User: How does this minibinder sit on its target, a rubrerythrin diiron-binding domain-containing protein from Candidatus Thorarchaeota?

Starting design: SPEKEERQFEQLMEALEKVLVTMEELLAKTTDPEERESIEGLIEGIEKLMARSIAAHEEKLAQ

Target: MELGTLGAVLKFALDIENRACSFYELACSATTNPNLVAQFEELVQRGQKRIETLMRIRREHTTEMILEPITGLNSDTYNPITAIPEGGDEGTLQLVAVAIETELRDFYTAAAIKIGFLSEVAYSFEQLADENSEAIQHLSRGF

Modelled complex:
Amino acid sequence: MELGTLGAVLKFALDIENRACSFYELACSATTNPNLVAQFEELVQRGQKRIETLMRIRREHTTEMILEPITGLNSDTYNPITAIPEGGDEGTLQLVAVAIETELRDFYTAAAIKIGFLSEVAYSFEQLADENSEAIQHLSRGF
Amino acid sequence: SPEKEERQFEQLMEALEKVLVTMEELLAKTTDPEERESIEGLIEGIEKLMARSIAAHEEKLAQ
Repeated sequence: MELGTLGAVLKFALDIENRACSFYELACSATTNPNLVAQFEELVQRGQKRIETLMRIRREHTTEMILEPITGLNSDTYNPITAIPEGGDEGTLQLVAVAIETELRDFYTAAAIKIGFLSEVAYSFEQLADENSEAIQHLSRGF
Repeated sequence: SPEKEERQFEQLMEALEKVLVTMEELLAKTTDPEERESIEGLIEGIEKLMARSIAAHEEKLAQ
């Protein structure tokens, strides 16, 4: 689906952030590895703060919600897997987390470019993408 | 539905391919041996998950 307005972009962002948080909550209970549990708990808390940020942006930019200056941003391109594949183990949980964070990073990077006309919002999306990049490194490099 | 299952399989393969690219880029920038071993393990895990998913998909098509 084409995300043609800031309102559509924020609605999609909130949907994928909520789905990501739901996965991380499930992942906390799906492993007994204390390092993985700690990482997933941190990602849940981070996700809650990110949702608050998106809701603040929506509230602060109410007049921009219906403008249709956005083209070339499609929600189907950034639909993260948020379910554990069949036969998954602890390594599969980490893989799904990296995949989610990769899709989120790519989405916010692309969205920030497309909404460059709203520099404050674009900057916030760039910061969100940077957080995803940090999470990819932490999840991938281990402790 | 067979069409939904085909789309889900294609989306999973695309997602895993993107993660492989990301992991290879990260590995190229990583010098610490323990961190490199962790990233290499993830790459291997992705490859195994893709193989399992392909095999499961082929089994469904064969029924």

Advisor: Two binder helices lie against a mostly helical surface. Binder V19, L42 and I46 cover a hydrophobic patch around target L95 and V98, while binder K18 and E35 form salt bridges with target E103 and R141, respectively. All structures and outcomes here come from computation, not measurement.

User: Call the running best the template. How would you describe the impact of L to I at position 26 and L to V at position 42? L26 touches target Q137 and R141; L42 touches target Q94, L95 and S140.

Advisor: Strongly negative, most likely, with no reliable pose. Branching near the backbone may suit these helical sites poorly.

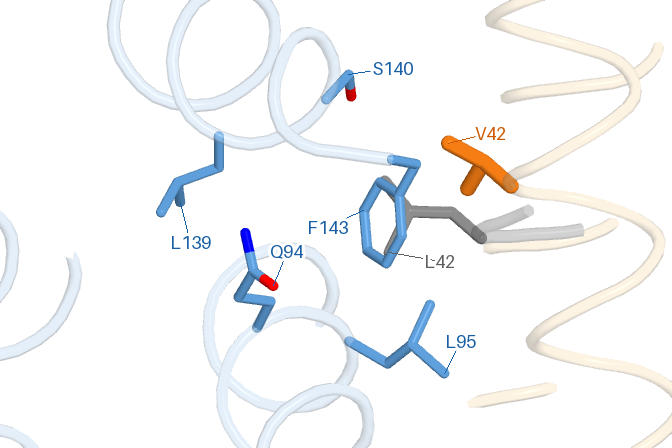
L to V at position 42, with the old side chain gray, the new orange, and target residues including Q94, L95 and S140 blue. Throughout, dashed lines are the polar contacts of just the one model drawn; some don't hold up in repeat predictions, and the text doesn't count them.

User: Is binding preserved with L to G at position 12 and L to Y at position 49? These leucines touch target I81 and P85, respectively.

Advisor: No, predicted binding falls sharply, and placement is uncertain. Glycine may cost packing and helix stability.

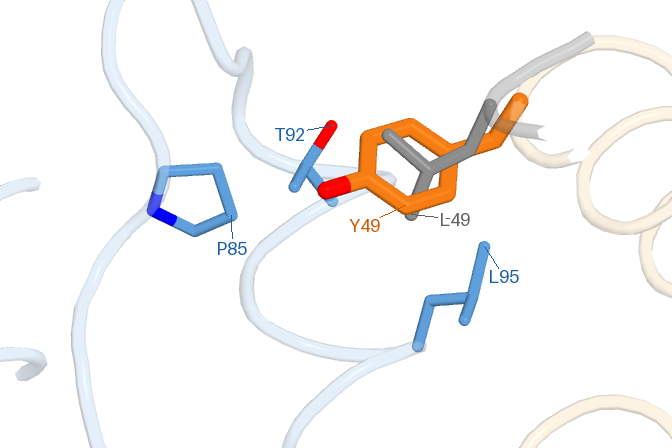
L to Y at position 49, near target P85 and L95.

User: Is affinity gained or lost with T to W at position 22 and M to L at position 23? T22 grazes target T102, R105 and I136; M23 meets target S140.

Advisor: Much predicted affinity is lost, with no dependable arrangement. Tryptophan may be too bulky here.

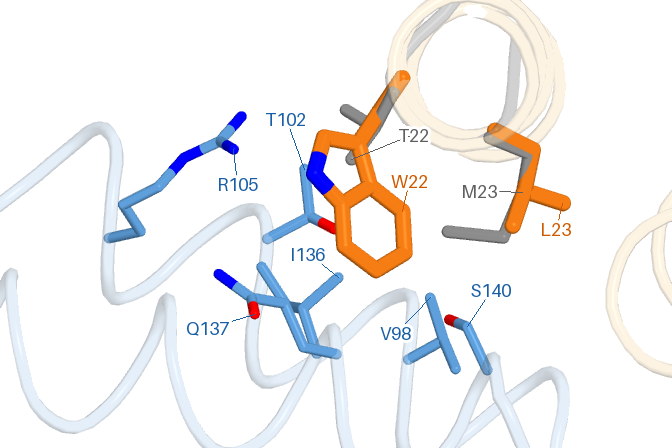
T to W at position 22 and M to L at position 23, overlaid on the template pose near target R105 and S140.

User: What is the impact of L to R at position 12 and I to Q at position 46? The originals contact target I81 and L95, respectively.

Advisor: Very negative, by prediction, and the pose is unresolved. Losing hydrophobic cover could explain it.

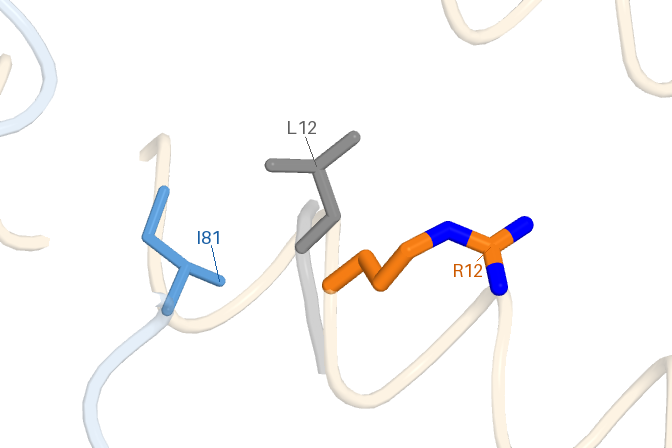
L to R at position 12, overlaid on the template pose near target I81.

User: Does binding survive K to R at position 29 and L to V at position 49? K29 brushes target R141; L49 rests against target P85.

Advisor: It is predicted to drop steeply, without a trustworthy pose. Valine may fall short of target P85.

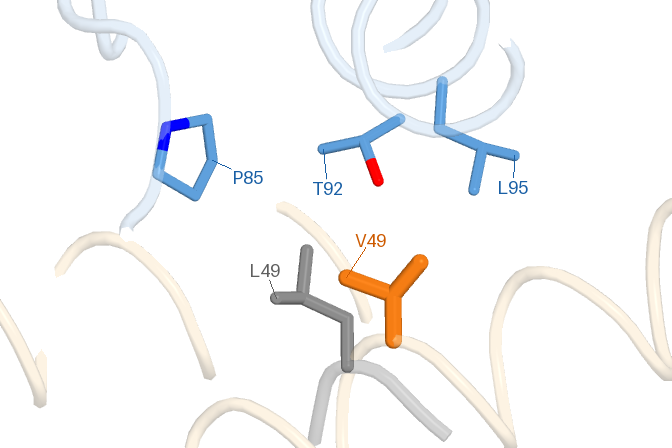
L to V at position 49, near target P85 and L95.

User: Does affinity rise or fall with M to T at position 23 and E to D at position 35? M23 touches target S140; E35 pairs with target R141.

Advisor: Predicted affinity falls heavily, leaving the placement unclear. Both shorter side chains may struggle to reach their partners.

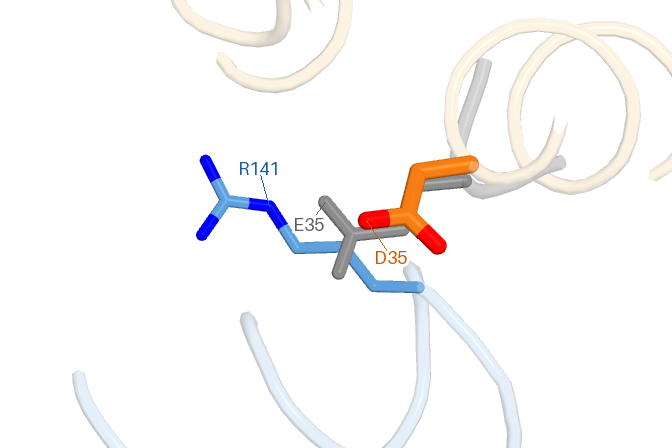
E to D at position 35, overlaid on the template pose near target R141.

User: How would you rate E to D at position 35 again, now with K to E at position 4, which has no steady target contact?

Advisor: Negative, most likely, with no settled pose. Aspartate's short reach is again suspect, though neither variant isolates it.

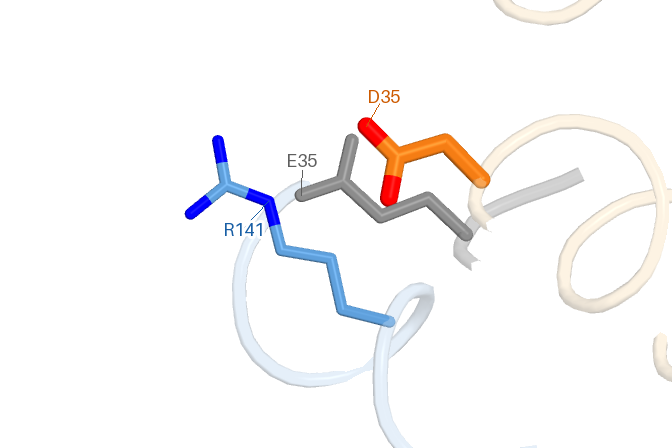
E to D at position 35, near target R141.

User: Is binding preserved with L to Y at position 26 and G to Y at position 45? L26 meets target Q137 and R141; G45 grazes target L95.

Advisor: No, predicted binding is reduced. With the pose uncertain, contacts cannot say which tyrosine is responsible.

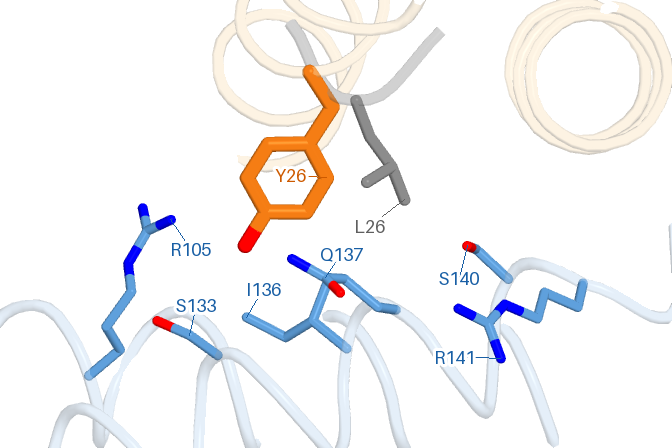
L to Y at position 26, near target Q137 and R141.

User: Do K to R at position 18 and E to M at position 35 gain or lose affinity? Both originals form salt bridges, and K18 also hydrogen-bonds to target T77's backbone.

Advisor: They lose considerable predicted affinity, and no convincing pose emerges. Disturbing both polar sites together may be the cause.

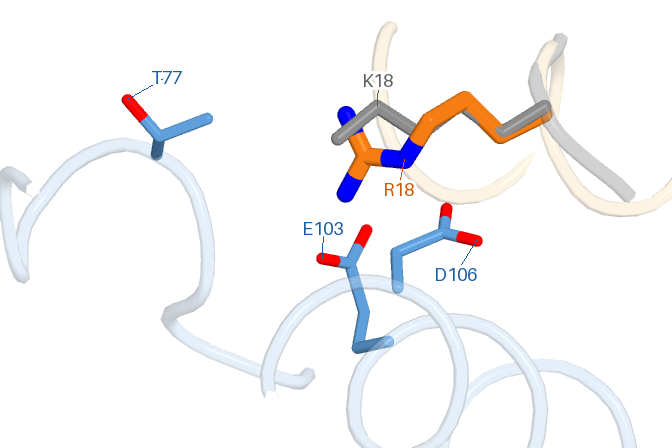
K to R at position 18, overlaid on the template pose near target T77, E103 and D106.

User: How would you describe G to A at position 41 with L to M at position 42? G41 has no steady partner; L42 touches target Q94, L95 and S140.

Advisor: Strongly positive, most likely, and this becomes the template. M42 keeps those partners and adds target V98 and F143, while binder A41 and S38 also meet target F143. Flexible methionine may fill the patch better, and alanine may steady the helix.

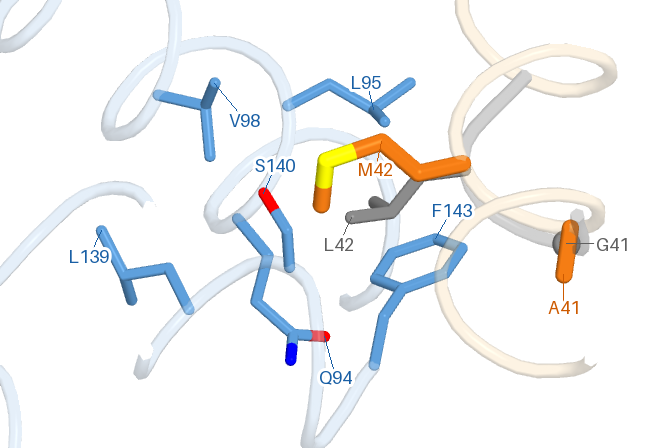
G to A at position 41 and L to M at position 42, near target V98 and F143.

User: Is binding preserved with K to Y at position 29 and E to F at position 35? K29 now lacks steady contact; E35 pairs with target R141.

Advisor: Yes, essentially preserved in the prediction, so the template stays. Y29 finds no steady partner, while F35 lies against target Q137, S140 and R141. That packing, and a new salt bridge from binder D32 to target R141, may offset the lost bridge.

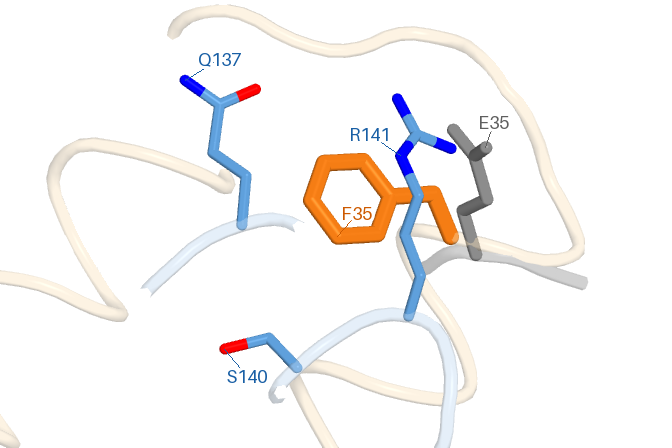
E to F at position 35, near target Q137, S140 and R141.

User: Tell me whether E to K at position 14 with G to Y at position 45 gains or loses affinity. E14 lacks steady contact; G45 skims target L95.

Advisor: It gains predicted affinity, and both mutations enter the template. Y45 hydrogen-bonds to target D89 and T92 and nestles against target G91, L95 and F143. K14 has no steady partner, so tyrosine probably contributes more, suggesting that Y26 or the older template explains the earlier double-tyrosine loss.

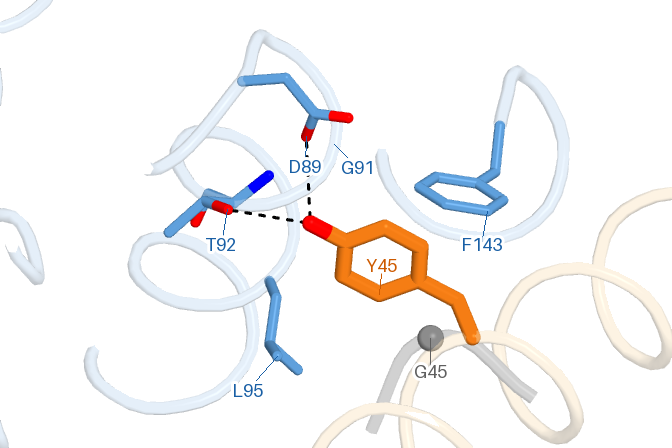
G to Y at position 45, near target D89, T92 and F143.

User: What is the impact of M to R at position 42 and L to Q at position 49? M42 contacts target Q94, V98, S140 and F143; L49 now only brushes target L95.

Advisor: Strongly negative, most likely. The pose shifts, with R42 leaving target Q94 and V98 and hydrogen-bonding to the backbone of target S140 and R141, while Q49 meets target L95. Charge probably suits this hydrophobic patch poorly.

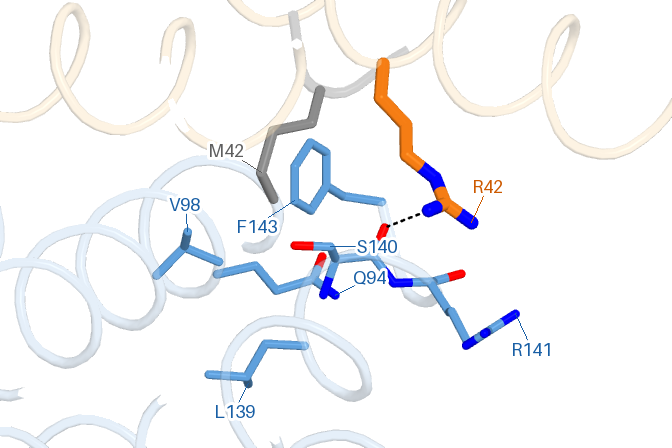
M to R at position 42, near target V98, S140 and R141.

User: Does binding hold with A to G at position 41 and M to I at position 42? Both originals touch target F143, and M42 also meets target Q94, V98 and S140.

Advisor: No, predicted binding is greatly reduced. G41 loses its contact, and I42 keeps only target S140 and F143, suggesting that reach matters here.

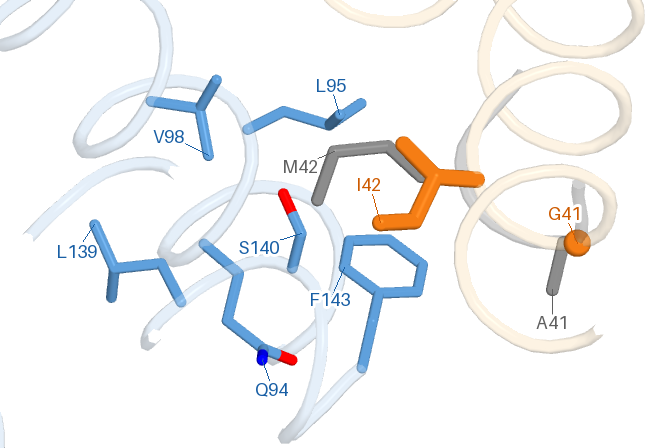
A to G at position 41 and M to I at position 42, near target V98 and F143.

User: Is affinity gained or lost with L to K at position 16 and V to Q at position 19? L16 touches target L95; V19 touches target V98 and A99.

Advisor: A large loss is predicted, with no clear placement. Burying polar groups against these hydrophobic residues is probably costly.

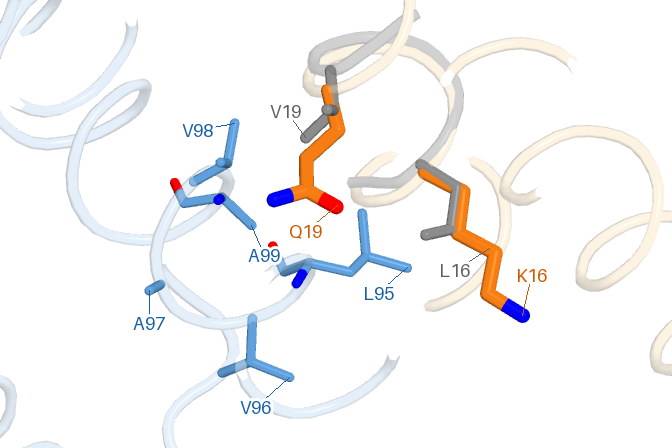
L to K at position 16 and V to Q at position 19, overlaid on the template pose near target L95, V98 and A99.

User: How would you rate L to N at position 12 with L to F at position 49? These leucines graze target I81 and L95, respectively.

Advisor: Positive, most likely, and both join the template. N12 settles against target I81, and F49 spans target P85 and L95. Binder Q11 and L16 gain contacts with target N79 and I81, respectively. The ring may fill space that leucine leaves; the earlier Y49 variant may have suffered from its hydroxyl or the accompanying G12.

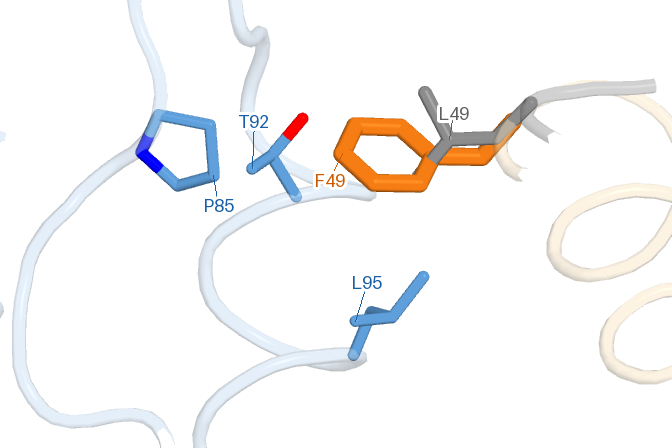
L to F at position 49, near target P85 and L95.

User: Is binding preserved with I to A at position 39 and Y to A at position 45? I39 skims target S140; Y45 contacts target D89, G91, T92, L95 and F143.

Advisor: No, it is predicted to weaken greatly. A39 still skims target S140, but A45 retains only target L95 and F143. Losing tyrosine's hydrogen bonds and bulk is the likelier cause.

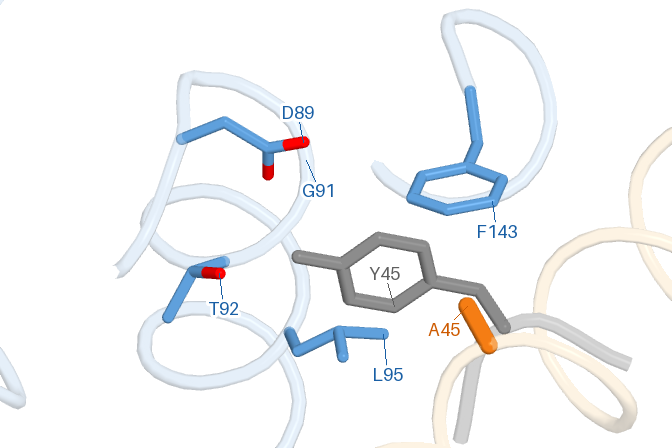
Y to A at position 45, near target D89, T92 and F143.

User: Which design is best overall?

Advisor: The current template, carrying N12, K14, A41, M42, Y45 and F49, has a confidently modelled interface and is predicted to bind far better than the start.

Final design: SPEKEERQFEQNMKALEKVLVTMEELLAKTTDPEERESIEAMIEYIEKFMARSIAAHEEKLAQ

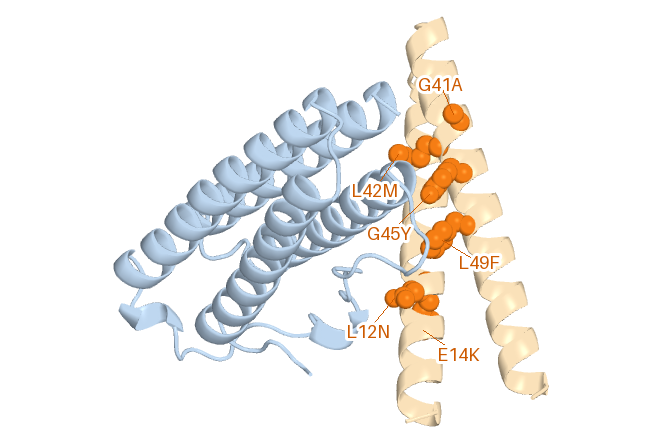
The final complex, with the target pale blue, the binder pale orange and mutated side chains as orange spheres.

User: What does this target want from a binder?

Advisor: The predictions favor hydrophobic cover over target L95, V98 and F143, supplied by binder L16, V19, A41, I46 and a long, flexible M42. They also favor tyrosine at position 45, hydrogen-bonding to target D89 and T92, and phenylalanine at position 49, reaching target P85. At the edges, binder K18 pairs with target E103 and binder E35 with target R141, though phenylalanine appears tolerated at position 35.

They disfavor polar replacements at binder positions 16, 19 and 46, charge or branching near the backbone at 42, and shorter side chains at 35, 45 and 49. Because the mutations come in pairs, each single-position preference remains an inference.